The target is a type III secretion system effector protein from Enterobacterales, or possibly one domain of it.

Target sequence: MKDAYESVRKTKHGKEMIDKLESSNHTYIFREPRKGMEHTCYDPTEFIFYIEKDSDHTSCQSQGKDKACKMTPTPLSVVIAHEMGHAMGEKDDDPGHMNNVKKYENPVRKEMGIPDRMKY

Starting nanobody binder, numbered sequentially along its chain: QVQLVQSGGGLVQAGGSLRLSCAASVRTFSSWSMGWYRQAPGKQRELVADISSGGSTNYADSGKGRFTISRDNAKNTVYLQMNRLKPEDTAVYYCHALYLGDIIIAAWGQGTQVTVSS

A model of the two together, with the target as the first chain:
């Protein structure tokens, strides 16, 4: 968890999200899901980011112009960045569910040298 | 539950000094990174100084050479010594605590007003 969080914090976009979280004066926690809770999510009432460290989560990653994206394992740092986007207000309720990916996840991917996620 | 209780601050004339304190209600304070931030009216909150669990310090340019961060692990307390204060240092000052381990915890103190009169 620590190394993935630090990788996000070292990016410009990740640091901007962290600074906004911290400006709220709330305590924020990143942890593994509780027993019986088996998925990555953000709890906006307790300000808890539940992050599955051993998830087999995949995303359709860019292979360049004119190529179909490829389902690829999602790095833990990218999972953390996506969940912080929920705390920024993106609930994945837009058509196609790409607002969080475009606004918060892909900018962090780009700074990390990870190809863009092309679909939800 | 993390609680950060700040003390110190107040009104001081330019050129004066203040010492801010922040007591943390945590079990292993020596493992936490601590910091001070400030927010002037109409401005974004900005870093003033931080100190790692190992005691390494970092200072923003605005207070470098005038401000000193320190920690007393026996008292679970971080301090900000502010010397040669200027009217531009007027802000609400916030204590910040960060734990980086198997879990990540970030927390804030309640804030304390520092007012520097010319």
């Amino acid at each position: 968890m620590k190394d993935a969080y630090e990788s996000v914090r070292k990016t410009k976009h990740g640091k901007e999200m962290i600074d906004k979280l911290e400006s709220s004066n709330h305590t924020y926690i990143f942890r593994e899901p509780r027993k019986g809770m088996e998925h990555t999510c953000y709890d906006p009432t307790e300000f808890i980011f539940y992050i599955e460290k051993d998830s087999d989560h995949t995303s359709c990653q860019s292979q360049g112009k004119d190529k179909a994206c490829k389902m690829t394992p999602t790095p833990l740092s990218v999972v953390i960045a996506h969940e912080m986007g929920h705390a920024m207000g993106e609930k994945d309720d837009d058509p196609g569910h790409m607002n969080n990916v475009k606004k918060y996840e892909n900018p962090v991917r780009k700074e990390m040298g990870i190809p863009d996620r092309m679909k939800y | 539950q993390v609680q950060l209780v700040q003390s110190g601050g107040g009104l001081v004339q330019a050129g004066g000094s203040l010492r801010l304190s922040c007591a943390a209600s945590v079990r292993t304070f020596s493992s936490w990174s601590m910091g001070w931030y400030r927010q002037a009216p109409g401005k974004q909150r900005e870093l003033v100084a931080d100190i790692s669990s190992g005691g390494s310090t970092n200072y923003a340019d605005s207070g470098k050479g005038r401000f000193t961060i320190s920690r007393d692990n026996a008292k679970n307390t971080v301090y900000l010594q502010m010397n040669r204060l200027k009217p531009e240092d007027t802000a609400v000052y916030y204590c910040h605590a960060l734990y980086l381990g198997d879990i990540i915890i970030a927390a804030w103190g309640q804030g304390t007003q520092v007012t520097v009169s010319s």

Every structure here is a computed model, and every binding outcome is a prediction drawn from such models, not a measurement.

## Variant 1: I103L

Q: Binder I103, in the CDR3 loop, rests against target R31. What does the mutation I103L do?

A: Predicted binding is greatly reduced, and the starting design remains the parent sequence, the best so far and the basis for each comparison. No reliable complex emerges, so contacts cannot explain the loss.

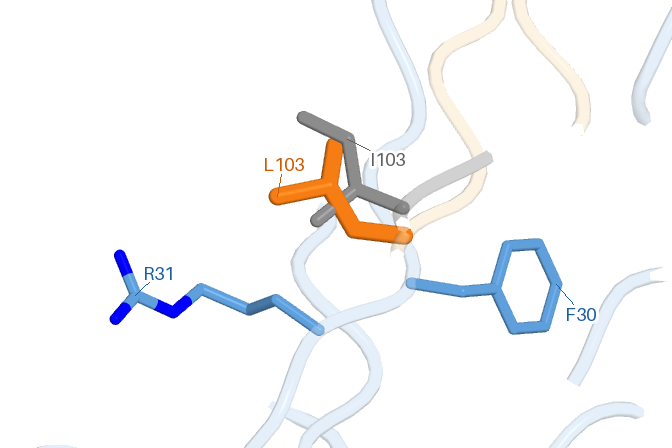
I103L beside target F30 and R31, with the old side chain gray, the new one orange and target residues blue. These views use one predicted model apiece and draw its polar contacts as dashes; some don't hold up in repeat predictions, and the text doesn't count them.

## Variant 2: I103E

Q: What if the same isoleucine, lying against target R31, takes a negative charge through I103E?

A: Predicted affinity is higher, and this variant becomes the parent sequence. Glutamate keeps the packing and adds a salt bridge to R31, so pairing opposite charges is the likely benefit.

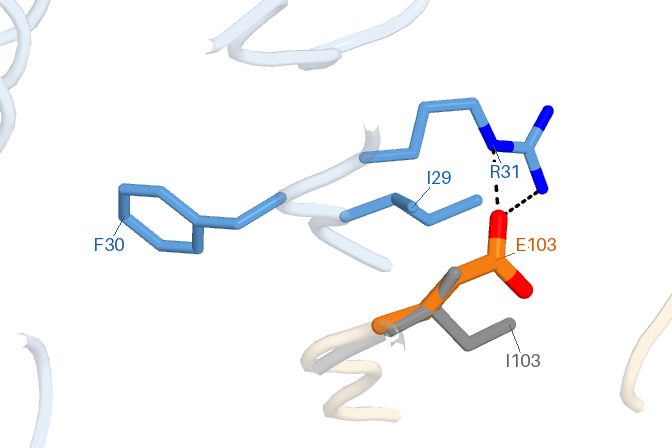
I103E with target I29, F30 and R31.

## Variant 3: A107T

Q: Binder A107, also in CDR3, touches target T27. How does A107T fare?

A: Predicted binding is essentially unchanged, and alanine stays. Threonine keeps the contact and hydrogen-bonds to T27, but that bond may only repay the cost of shedding water.

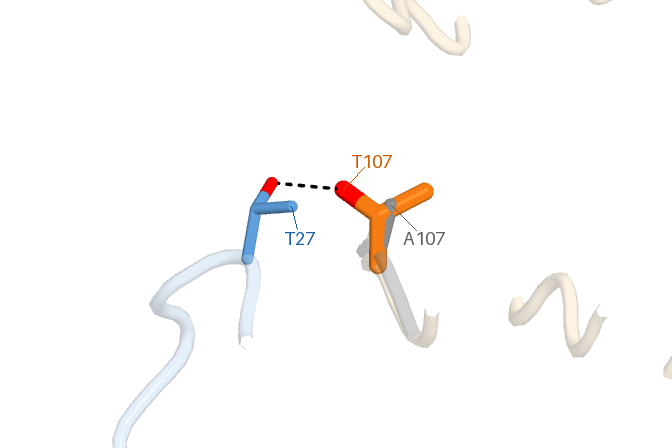
A107T with target T27.

## Variant 4: I104L

Q: In CDR3, binder I104 packs against target M1, Y5 and F30, and shares a backbone hydrogen bond with F30. What follows from I104L?

A: Predicted affinity is far lower, with no dependable pose, so isoleucine stays. Leucine branches farther from the backbone, which may suit both the space and the strand-like pairing less well.

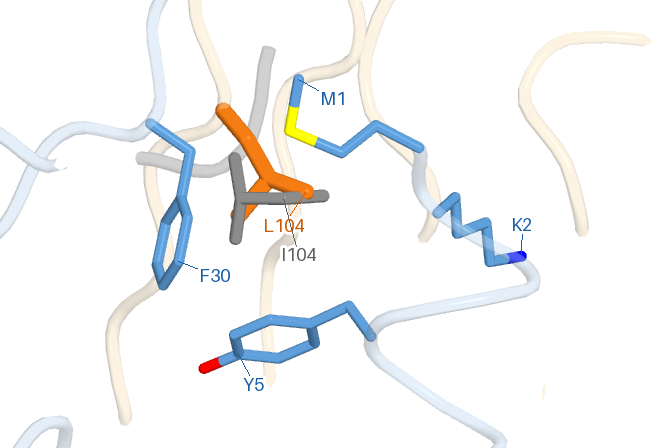
I104L with target M1, K2, Y5 and F30.

## Variant 5: G101L

Q: The backbone of binder G101, in CDR3, hydrogen-bonds to that of target K2. What happens with G101L?

A: Predicted binding is sharply reduced, and glycine is kept. The model cannot place the binder with confidence. Perhaps the loop needs glycine's unusual backbone angles, or has no room for a side chain.

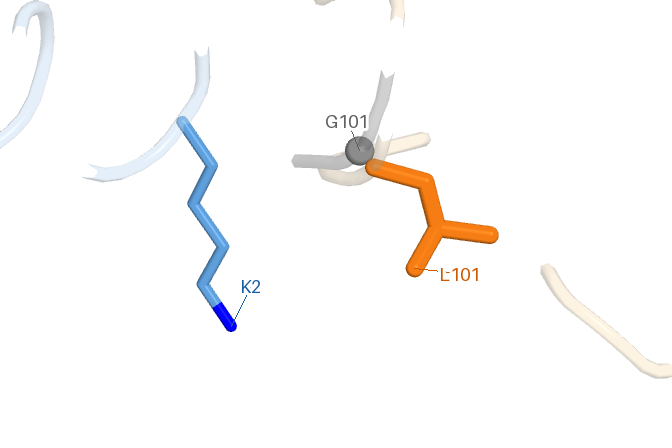
G101L with target K2.

## Variant 6: L100G

Q: Binder L100, in CDR3, lies against target K2 and the helical residue Y5. What does removing its side chain with L100G do?

A: The variant has much lower predicted affinity and is dropped. Glycine only grazes K2, and the binder shifts. Binder E103 and A106 gain contacts with target I29 and E22, respectively, but hydrogen bonds break between binder R45 and target N25, binder G101 and target K2, and binder A106 and target Y28. Leucine probably anchors the loop.

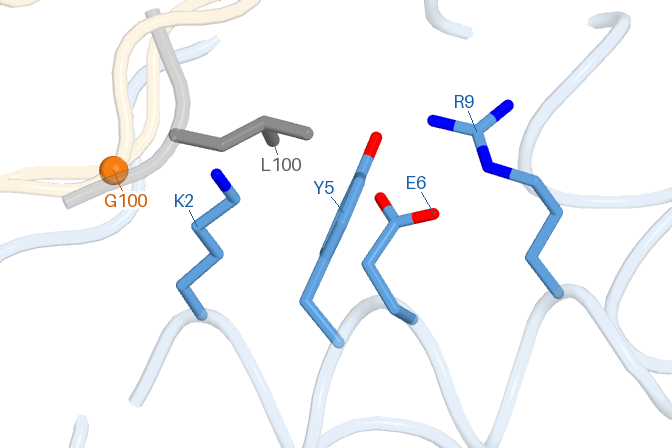
L100G with target K2, Y5, E6 and R9.

## Variant 7: L98R

Q: Binder L98, in CDR3, just brushes target R9. What comes of L98R?

A: Predicted binding is about the same, so the parent sequence stands. Arginine forms a salt bridge with target E22, while binder H96 loses its hydrogen bond to that residue. One interaction seems to replace the other.

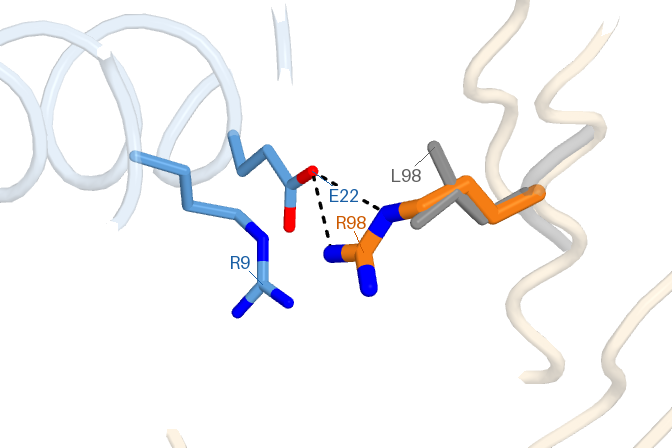
L98R with target R9 and E22.

## Variant 8: L100D

Q: Binder L100 packs on target Y5 and the positively charged K2. How does L100D compare?

A: Predicted binding is reduced, and leucine stays. Aspartate scarcely reaches K2, and the pose moves. Binder V2 and Y99 gain hydrogen bonds to target T27 and K2, respectively, but those lost with L100G break again. Charge apparently cannot replace leucine's nonpolar packing.

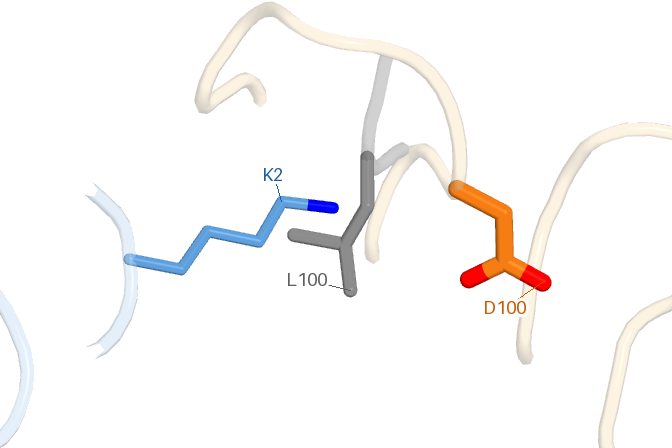
L100D with target K2, the old binder overlaid on the new pose.

## Variant 9: I105T

Q: Binder I105, in CDR3, meets I29 on a target strand. What is the effect of I105T?

A: Predicted affinity is much lower, and the mutation is discarded. Threonine still touches I29, but binder G101 loses its backbone bond to target K2. A smaller, polar side chain probably makes a poorer partner for hydrophobic I29.

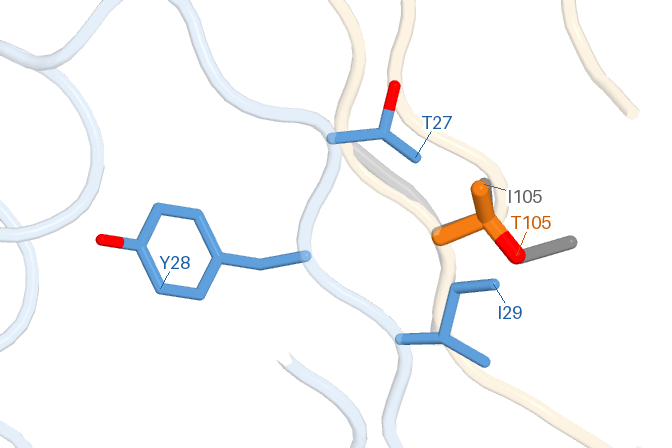
I105T with target T27, Y28 and I29.

## Variant 10: I104Y

Q: Binder I104 sits against target M1 and the aromatic Y5 and F30. What does I104Y bring?

A: It brings greatly reduced predicted binding, leaving the parent sequence in place. No trustworthy pose results, though a tyrosine ring is plausibly too large here.

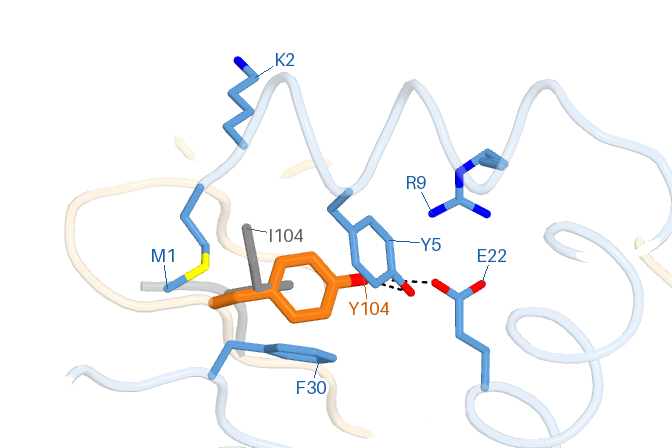
I104Y with target M1, K2, Y5, R9, E22 and F30.

## Variant 11: I104M

Q: How does a flexible side chain, from I104M, do where binder I104 meets target M1, Y5 and F30?

A: Predicted affinity is far lower, the pose is uncertain, and isoleucine remains. Like leucine and tyrosine, methionine lacks a branch at the beta carbon, next to the backbone. Hydrophobicity alone seems insufficient.

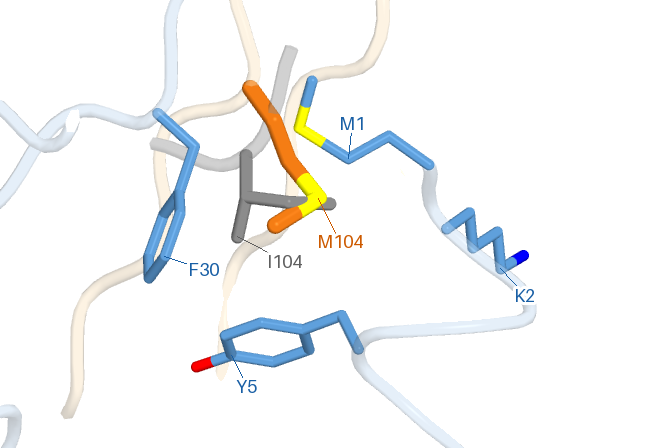
I104M with target M1, K2, Y5 and F30.

## Variant 12: G101V

Q: Binder G101 bonds to target K2 through its backbone. What happens with the compact side chain of G101V?

A: Predicted binding is strongly reduced, so glycine stays. As with leucine, no convincing complex forms, which fits a need for glycine's flexibility or small size.

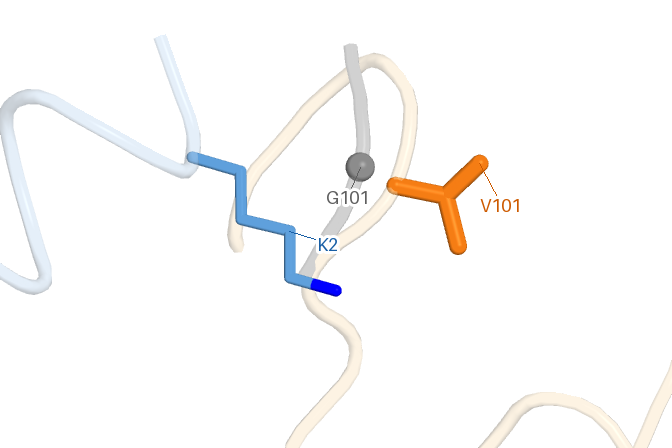
G101V with target K2.

## Variant 13: A106F

Q: Binder A106, in CDR3, touches target Y28, and their backbones share a hydrogen bond. What does A106F do?

A: Predicted binding is improved, and A106F joins I103E in the parent sequence. Phenylalanine keeps the backbone bond and packs against target L21, E22, Y28 and F30. It probably fills a largely hydrophobic space between helix and strand that alanine leaves empty.

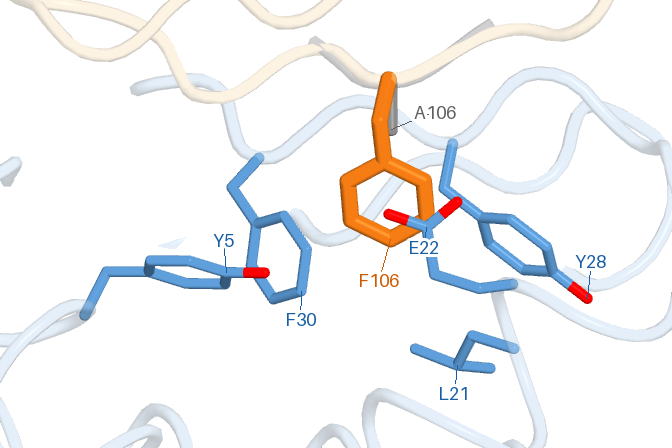
A106F with target Y5, L21, E22, Y28 and F30.

## Variant 14: I105L

Q: Binder I105 rests on target I29. What if I105L changes its shape while keeping its size?

A: Predicted affinity is far lower, and isoleucine is retained. There is no reliable pose to inspect. Taken with I105T, the result suggests that both hydrophobicity and beta branching matter here.

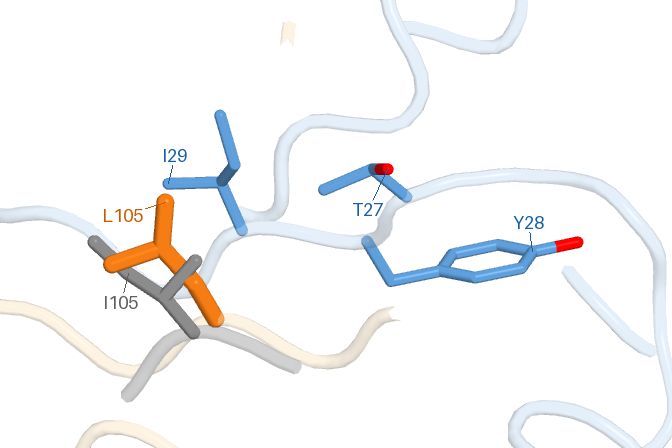
I105L with target T27, Y28 and I29.

## Variant 15: I104V

Q: Binder I104 now touches target M1, K2, Y5 and F30. Where does I104V lead?

A: It leads to higher predicted affinity and is carried forward. Valine gives up K2 but keeps the other contacts and the backbone bond to F30. It preserves the beta branch, and its smaller size may ease the fit beside binder F106, which now also reaches target Y5.

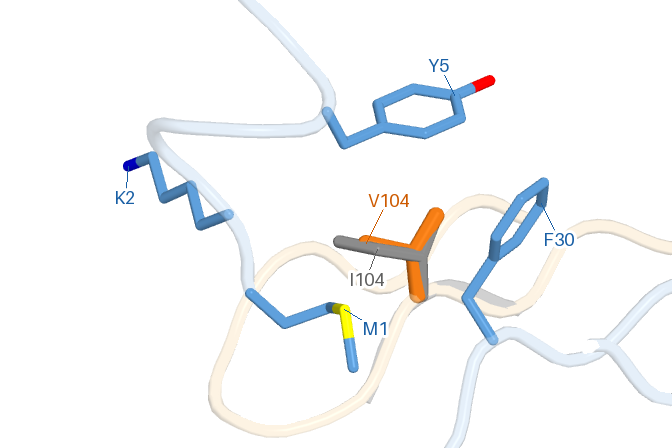
I104V with target M1, K2, Y5 and F30.

## Variant 16: E103V

Q: Binder E103 packs on target R31 and forms a salt bridge with it. What does E103V change?

A: Predicted binding is reduced, so glutamate stays. Valine retains the packing but loses the salt bridge, supporting the idea that charge gives glutamate its advantage.

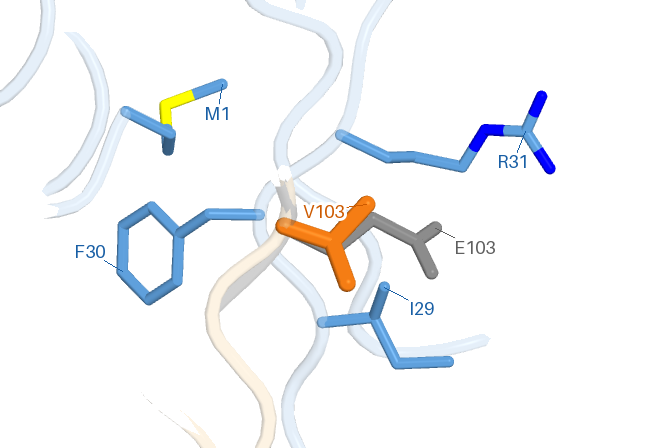
E103V with target M1, I29, F30 and R31.

## Variant 17: F106W

Q: Binder F106 nestles among target Y5, L21, E22, Y28 and F30. How does the larger ring of F106W fare?

A: Predicted affinity is lower, and phenylalanine remains. Tryptophan touches the same residues and keeps the backbone bond, while packing on target E22 passes from binder H96 to binder W108. The contacts offer no clear cause, though crowding is possible.

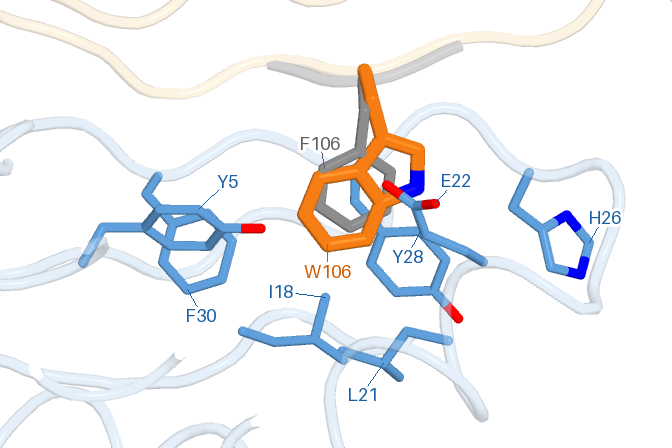
F106W with target Y5, I18, L21, E22, H26, Y28 and F30.

## Variant 18: F106V

Q: What if F106V shrinks the binder side chain that contacts target Y5, L21, E22, Y28 and F30?

A: Predicted binding is greatly reduced, and the parent sequence holds. Valine keeps the backbone bond to Y28 but packs only on E22. Binder W108 also gains contact with E22, which apparently cannot offset the lost hydrophobic packing.

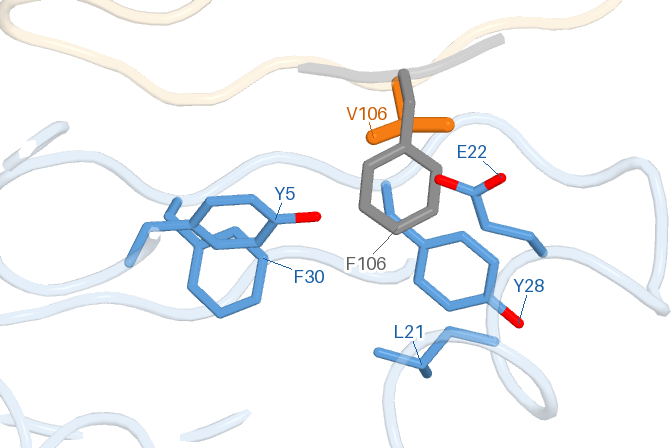
F106V with target Y5, L21, E22, Y28 and F30.

## What this target wants

The best design carries I103E, I104V and A106F. Its interface is modeled with confidence, and its predicted binding is much improved over the start.

Final sequence: QVQLVQSGGGLVQAGGSLRLSCAASVRTFSSWSMGWYRQAPGKQRELVADISSGGSTNYADSGKGRFTISRDNAKNTVYLQMNRLKPEDTAVYYCHALYLGDEVIFAWGQGTQVTVSS

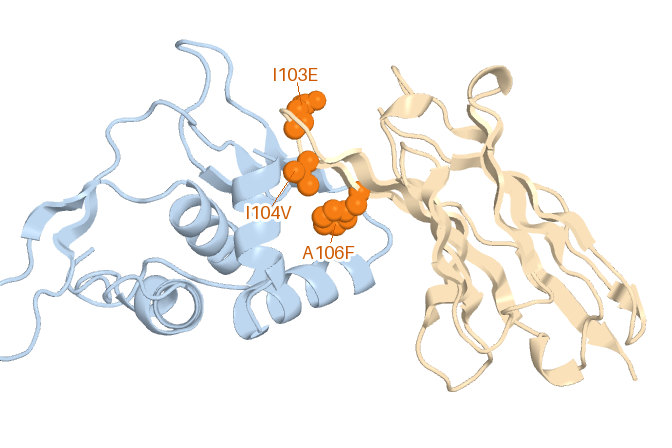
The final complex, with the target pale blue, the binder pale orange and the mutated side chains as orange spheres.

The predictions favor a CDR3 that runs along the target's strand, with binder positions 104 and 106 hydrogen-bonded to the backbone of target F30 and Y28. Binder 103 does best with a negative charge facing target R31. Position 104 favors a small, beta-branched hydrophobic residue, 105 favors isoleucine against target I29, and 106 favors phenylalanine between the target's helix and strand.

Binder L100 and G101 appear to secure the loop at target K2 and Y5. Binder H96 and the framework residues R45 and W108 add hydrogen bonds around target E22, S24 and N25.

The predictions argue against bulk at binder 101, small or charged replacements at 100, and valine or tryptophan at 106. They also disfavor trading isoleucine for leucine at 103, 104 or 105, and show no net gain from the added polar contacts at 98 and 107.